Q: What chemical problem does this site on the response regulator TmoT pose?

A: A binder has to cover a largely hydrophobic helical surface while accommodating the acidic and basic side chains around it. Here a 69-residue minibinder approaches it with helices 1 and 3. All the structures and effects are computed, and none has been checked by experiment.

Q: The target sequence is: MTSTDETVVYLVDDDAAVRDALALLIRSIGLKAKSYGDPAAFLAELKGDEIGCLVLDIRMPALSGFAVQERLAAMGCNLPIILITGHGDMAQCRRAFRAGAVDFLTKPIDETALIESLQTAIHRGREQQGMRQQINDARERMSRLTPRERSVFDLVCDGLQNKLIADRLHLSLRTVEAYRASIFEKLEVASVADLVRLRLIGNERQNLIP

The starting binder is: MHLTEPEAVRLLFRYFQIEHYMIKNGLGSVSEAERAEIEEAIRQISEQYPDSELVRRMIRFTQEALDAQ

The two are predicted to dock like this:
């Protein structure tokens, strides 16, 4: 078992004084901070499995915080984002939350609100990591099935009886029973309910929530 | 005033944020009375945490913001 993920608060802001003061505040409450003045440097260092959150200034010269947010989504990075702006209006706020930001804060930054937002974002990130780990574990287990075993597995989970599975796949009833036994053994489960649960977890939707 | 180290850093950050924001946006500086209050807080916090790097660095940022004008 690998060690638990290390939580880091990432800071992207082109104002060096604000960036440095934020880093000190974050460290004063016992959190690690990594700061960047250049959003391109931040994006280049990401691996996509980071644990923590991102504090991100919207208005930066080369690449806006909204553009960074879009690029993170395209990379599949699920790092929770807190956006910061000197000019908070309803349109920017709606855009931020529509794109999935945890919070939207205006300058001058209220340190109490920021700390609360950090705690919320980190909690969300840890919950998402736990769910992602469950999904990955389920997918890895299902990947042990051959293509034919996967076909039988899916029909079992869909609720088809063995006779109908045999008909659908042009197999004998005894052959379907053998595939079921192999599936239970490979997946190390004891019931059809466990199979259904495993597929549900492994198929967890990555689509936008309505 | 008795503050924990994190509370001291938070207070200094608040002073920094307000002054930095005001100057950056052309809104002027804090009043002479407010400046005196901030400088007294800096003095007291510096005496309480003489060896804290976090406190020392945050004081520097706050003083630099005050001195930007």
């Amino acid at each position: 078992m690998t060690s638990t993920d290390e939580t880091v608060v990432y800071l992207v802001d082109d104002d060096a004084a604000v960036r440095d003061a934020l880093a000190l505040l974050i460290r004063s409450i016992g959190l690690k901070a990594k700061s960047y003045g250049d959003p391109a440097a931040f994006l280049a260092e990401l691996k996509g499995d980071e644990i923590g959150c991102l504090v991100l200034d919207i208005r930066m010269p080369a690449l806006s915080g909204f553009a960074v947010q879009e690029r993170l989504a395209a990379m599949g990075c699920n790092l929770p984002i807190i956006l910061i702006t000197g000019h908070g209006d309803m349109a920017q706020c709606r855009r931020a939350f529509r794109a999935g930001a945890v919070d939207f804060l205006t300058k001058p930054i209220d340190e109490t609100a920021l700390i609360e937002s950090l705690q919320t974002a980190i909690h969300r990130g840890r919950e998402q990591q736990g769910m992602r780990q469950q999904i990955n574990d389920a997918r890895e287990r299902m990947s042990r099935l051959t293509p034919r075993e996967r076909s039988v597995f899916d029909l079992v989970c869909d609720g088809l009886q063995n006779k109908l599975i045999a008909d659908r796949l042009h197999l004998s009833l005894r052959t379907v029973e053998a595939y079921r036994a192999s599936i239970f053994e490979k997946l190390e489960v004891a019931s059809v309910a466990d199979l259904v649960r495993l597929r549900l977890i492994g198929n967890e939707r990555q689509n936008l929530i309505p | 005033m008795h503050l924990t180290e994190p509370e001291a850093v938070r207070l200094l950050f608040r002073y920094f944020q307000i002054e930095h924001y005001m100057i950056k946006n052309g809104l002027g500086s804090v009043s002479e009375a407010e400046r005196a209050e901030i400088e007294e807080a800096i003095r007291q916090i510096s005496e309480q945490y003489p060896d804290s790097e976090l406190v020392r660095r945050m004081i520097r940022f706050t003083q630099e913001a005050l001195d930007a004008q």

Each mutant is made from the best design so far and compared with it. What happens with F16Y, where the binder's F16 in helix 1 lies against target A17, V18 and A21?

A: It is expected to hurt. Tyrosine keeps A17 and A21 but loses V18, perhaps because its hydroxyl sits poorly on this nonpolar patch.

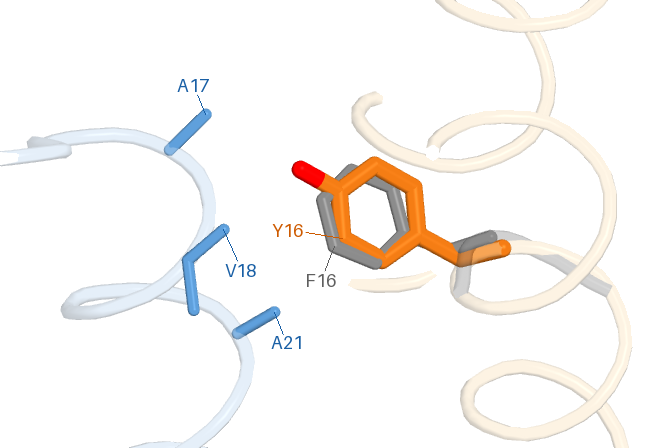
F16Y near target A17, V18 and A21, with the old side chain gray, the new one orange and target residues blue. The close-ups each come from a single predicted structure, whose polar contacts are dashed; a bond that most other predictions lack is treated as absent in the text.

Q: Binder H20, in helix 1, hydrogen-bonds to target D15 in a loop. What about H20K?

A: The calculation strongly disfavors it, and no reliable complex emerges. Lysine could pair with aspartate, so histidine's shape probably matters more than charge.

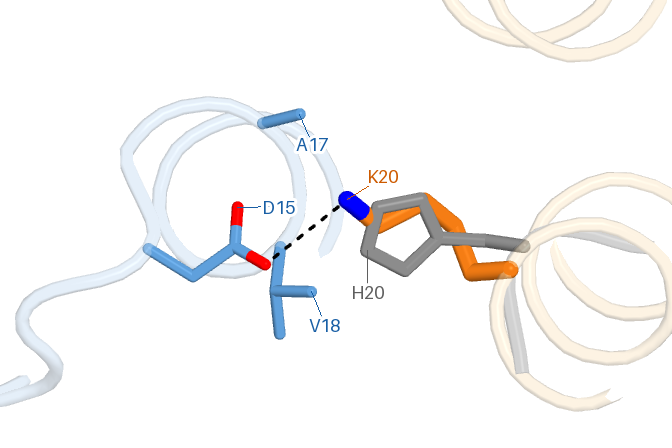
H20K near target D15, A17 and V18.

Q: And F13Y/R57D? Binder F13, in helix 1, nestles among target A21, L22, L25, I109 and E111. R57, in helix 3, touches target L24 near the similarly charged R27.

A: This mutant is expected to hurt considerably. Y13 loses I109, D57 stays on L24, and binder Q17 gains target P108. Burying a hydroxyl may be costly, but the substitutions cannot be judged separately.

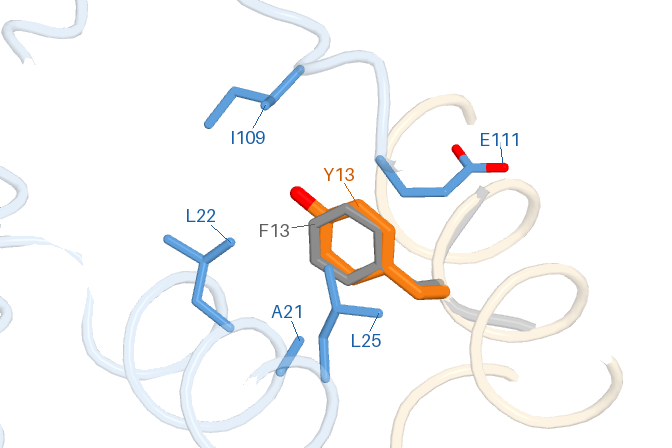
F13Y amid target A21, L22, L25, I109 and E111.

Q: In helix 1, binder P6 grazes target S28, and I18 grazes P108. How does P6V/I18E fare?

A: It is favored and becomes the best design so far. V6 brushes S28 and I29, E18 remains marginal at P108, and binder R10 loses target L25. These contacts explain little, and neither substitution can take sole credit.

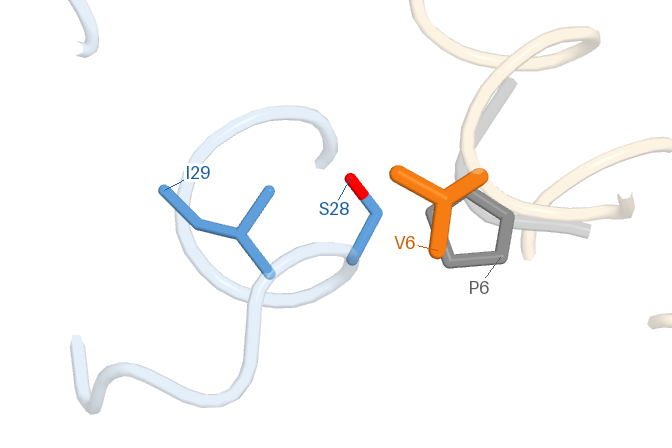
P6V beside target S28 and I29.

Q: What if that E18, just reaching target P108, is changed through E18P?

A: The calculation disfavors it. Proline sits closer against P108 and binder R10 regains L25, but binder Q17 loses its hydrogen bond to the target's I109 backbone. Proline probably distorts helix 1.

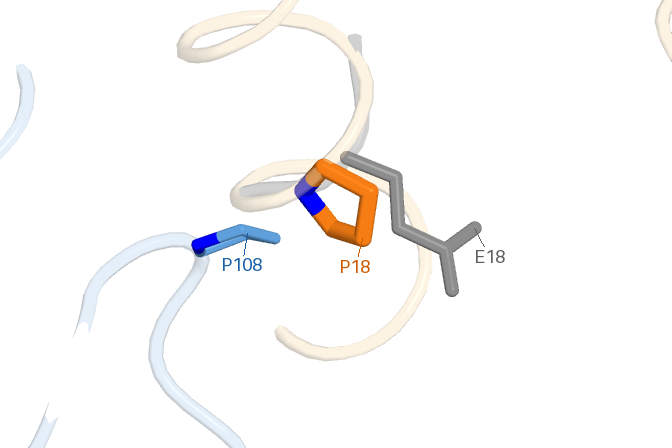
E18P beside target P108.

Q: Binder R14, in helix 1, forms a salt bridge with target E111. What does R14I do?

A: It is expected to hurt badly, leaving no dependable pose. Isoleucine cannot pair with the carboxylate, suggesting that this charge pair helps anchor the binder.

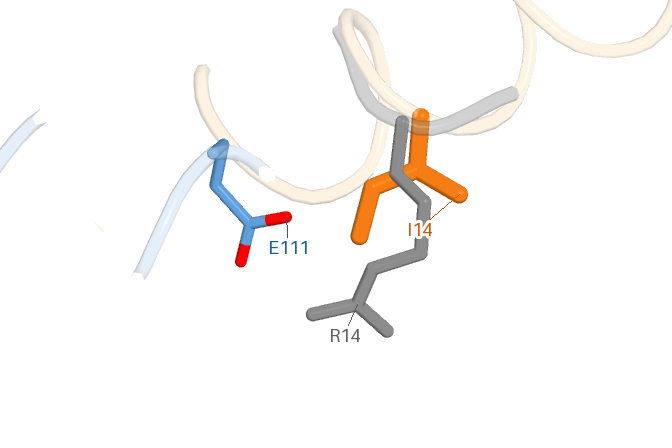
R14I beside target E111.

Q: Nearby, binder R10 rests on target E111 and I115 and hydrogen-bonds to T112. What about R10H?

A: That is disfavored. Histidine keeps E111, touches L25 and hydrogen-bonds to S28, but gives up T112 and I115. It probably lacks arginine's reach.

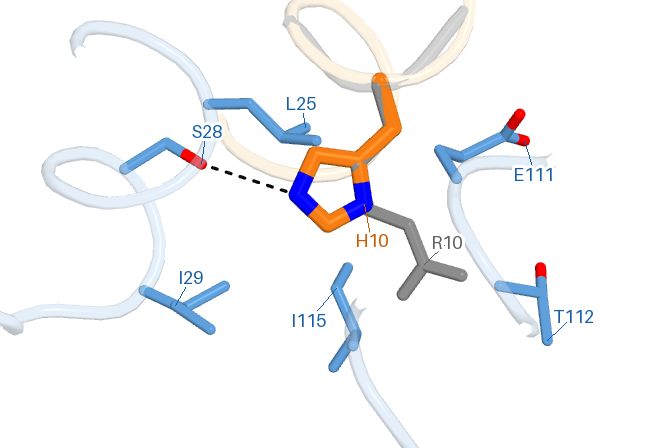
R10H with target L25, S28, I29, E111, T112 and I115.

Q: How about F13W/E18L, changing the binder's ring between target L25 and I109 along with the glutamate skimming P108?

A: The calculation goes heavily against it and cannot place the binder with confidence. Tryptophan may overfill the pocket, though E18L could also contribute.

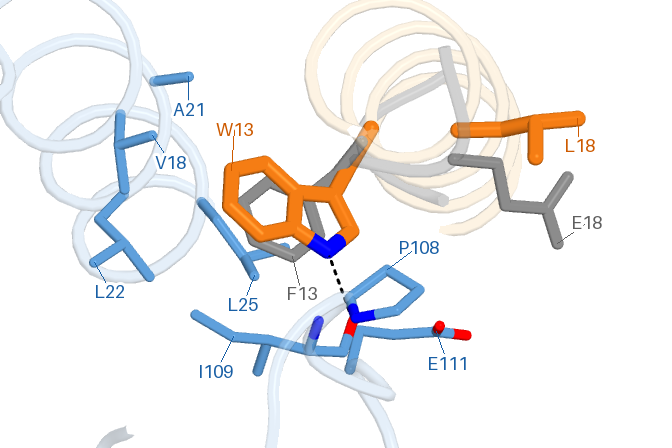
F13W/E18L with target A21, L22, L25, P108, I109 and E111.

Q: Binder Y21, in helix 1, lies on target loop residues K107 and P108, with E18 at the fringe of P108. What does E18I/Y21F do?

A: It is expected to hurt. Both new side chains keep the old contacts, so the cause is unclear. Losing the charge, the hydroxyl or both might matter at this edge.

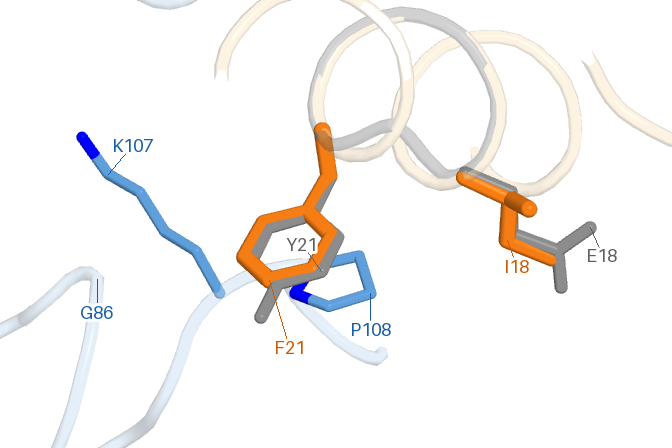
E18I/Y21F near target G86, K107 and P108.

Q: Binder V9, in helix 1, now sits against target L25 and S28. And V9F?

A: It is strongly disfavored, with no trustworthy bound arrangement. The ring is probably too bulky for the gap between the helices.

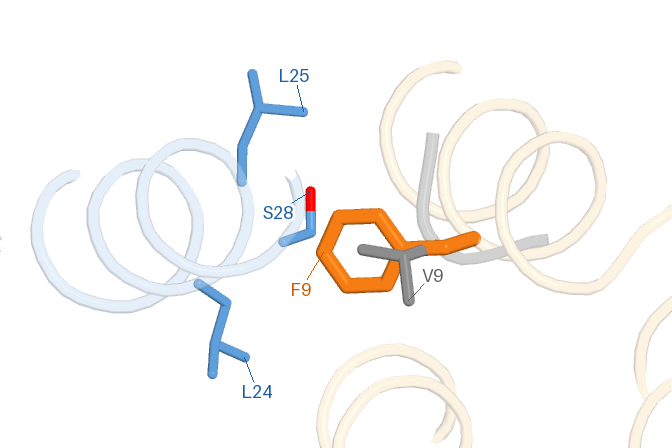
V9F near target L24, L25 and S28.

Q: What about F13L alone, in the pocket of target A21, L22, L25, I109 and E111?

A: This is expected to hurt greatly, and the binder's placement becomes uncertain. Leucine is hydrophobic too, so the pocket seems to need the ring's size and shape.

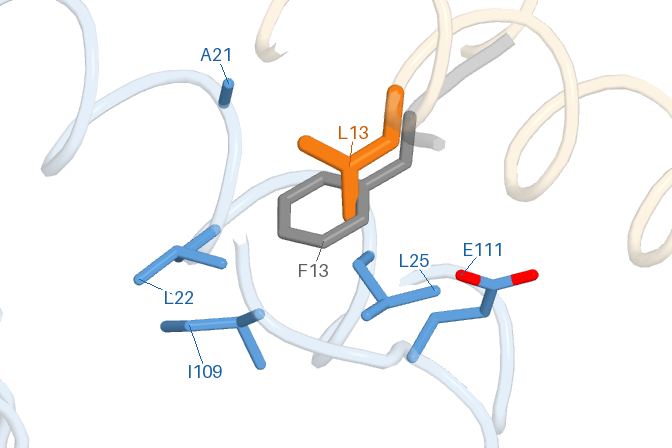
F13L amid target A21, L22, L25, I109 and E111.

Q: In helix 3, binder M58 covers target A21 and L24. How does M58F do?

A: The calculation disfavors it. Phenylalanine trades A21 for L25. Binder L54 gains L24, V9 loses S28, and R57 moves away from target R27. A rigid ring may shift the helices where flexible methionine adapts.

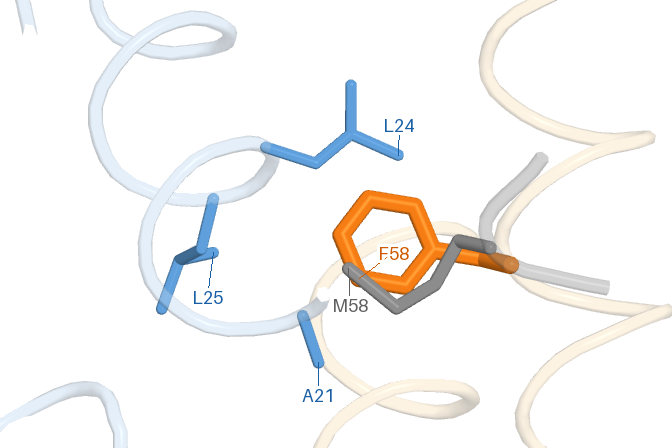
M58F near target A21, L24 and L25.

Q: And R10D/F61L? Binder R10 meets target E111, T112 and I115, while F61, in helix 3, covers target D20, A21 and L24.

A: The pair is expected to hurt severely. D10 retains only E111, putting acid beside acid, and L61 loses L24. Either change could be responsible.

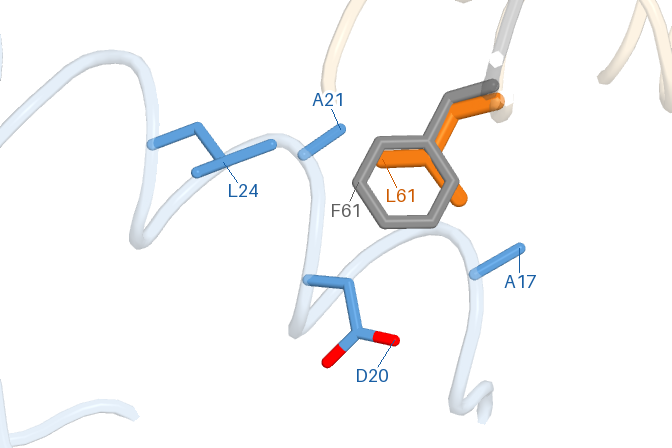
F61L near target A17, D20, A21 and L24.

Q: Binder H20 leans on target D15 as well as hydrogen-bonding to it. What happens with H20Q?

A: It is heavily disfavored. Glutamine only brushes D15, A17 and V18, and the hydrogen bond disappears. As with lysine, a flexible polar chain apparently cannot reproduce the ring's geometry.

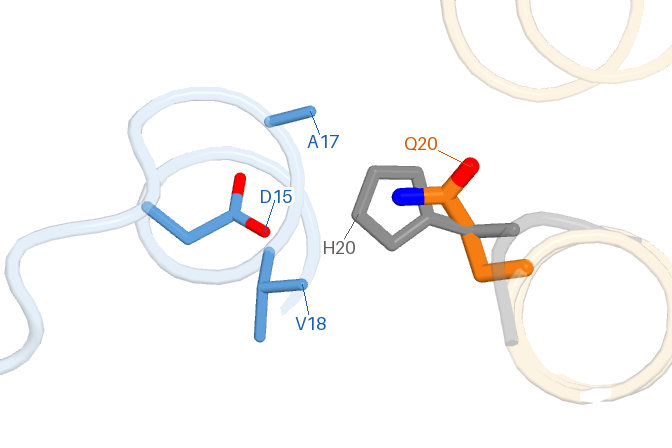
H20Q near target D15, A17 and V18.

Q: What about V9I, where the binder's valine meets target L25 and S28?

A: The calculation is essentially indifferent, so valine stays. Isoleucine keeps the same partners, suggesting room for an extra carbon though not for a ring.

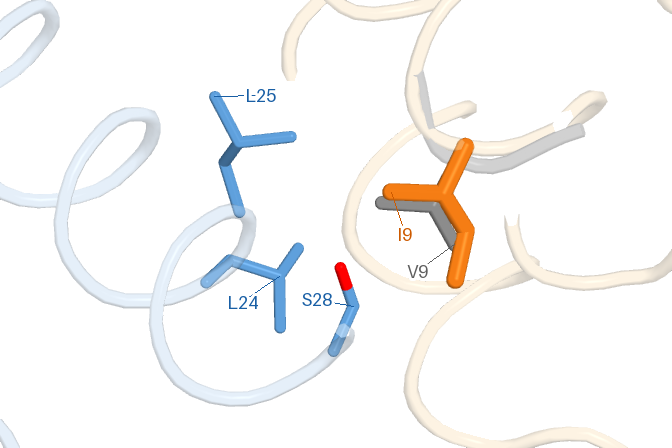
V9I near target L24, L25 and S28.

Q: Binder R57 still lies on target L24, close to R27. How does R57G fare?

A: It is expected to help and is carried forward. Glycine hardly reaches L24, while binder M58 gains target L25. Relief of charge repulsion is plausible. R57D also removed the positive charge, but F13Y may have masked any benefit.

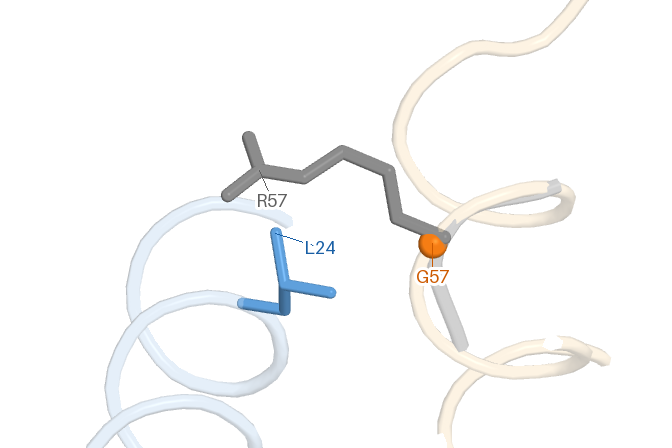
R57G beside target L24.

Q: Binder Q17, in helix 1, contacts target P108 and I109 and hydrogen-bonds to the I109 backbone. What does Q17A do?

A: The calculation favors it, making this the best design so far. Alanine only skims those residues, and binder E18 settles against P108. A smaller side chain may let the helix approach the loop, outweighing the lost hydrogen bond.

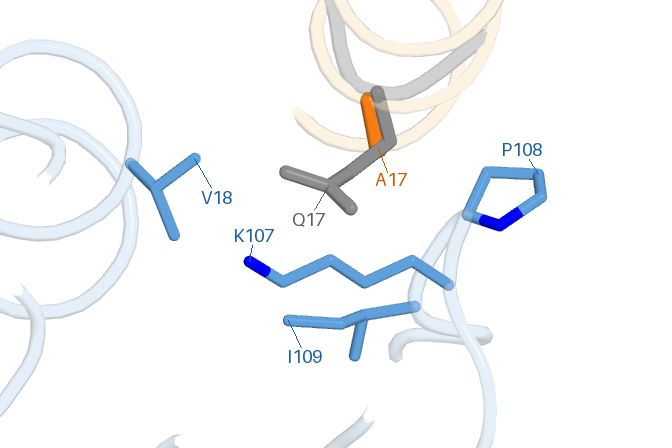
Q17A near target V18, K107, P108 and I109.

Q: In this background, binder F13 still touches target A21, L22, L25, I109 and E111. What does F13L do here?

A: Again it is expected to hurt greatly. Leucine loses I109 and binder E18 leaves P108, although R14 gains packing against E111. Leucine seems too short to span the pocket.

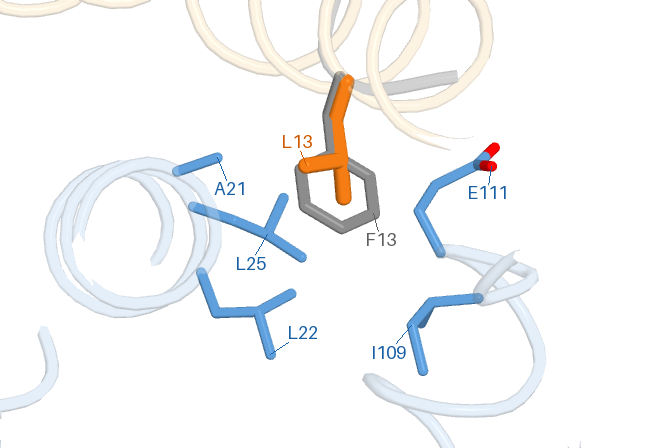
F13L with target A21, L22, L25, I109 and E111.

Q: Which design comes out best overall?

A: The one carrying P6V/Q17A/I18E/R57G, which is strongly favored over the start and has a confidently predicted interface.

Its sequence is: MHLTEVEAVRLLFRYFAEEHYMIKNGLGSVSEAERAEIEEAIRQISEQYPDSELVRGMIRFTQEALDAQ

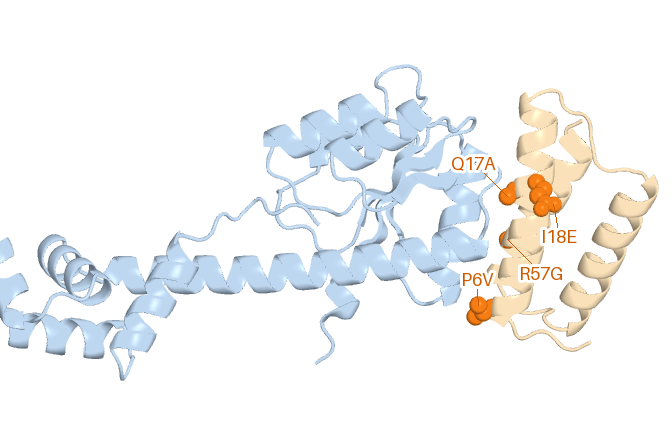
The final complex, with the target pale blue, the binder pale orange and side chains differing from the start as orange spheres.

Q: What does this target want from a binder?

A: The predictions favor a closely fitted hydrophobic center. Binder F13 spans the pocket between target L25 and I109, F16 covers A17, V18 and A21, and position 9 takes valine or isoleucine. From helix 3, flexible M58 joins L54 and F61 over target L24.

Around that center, they favor specific polar partners: binder R10 reaching target T112, R14 pairing with E111, and H20 bonding to D15. Binder K24 also pairs with D15, though it is never varied, and Y21 rests on K107 and P108. Small residues are favored at binder positions 17 and 57, while V6 and E18 are supported as a pair.

The calculations argue against rings at binder positions 9 and 58, a hydroxyl on F16, proline at 18, replacing F13 or H20, and shortening R10 or R14. They also suggest keeping positive charge away from target R27.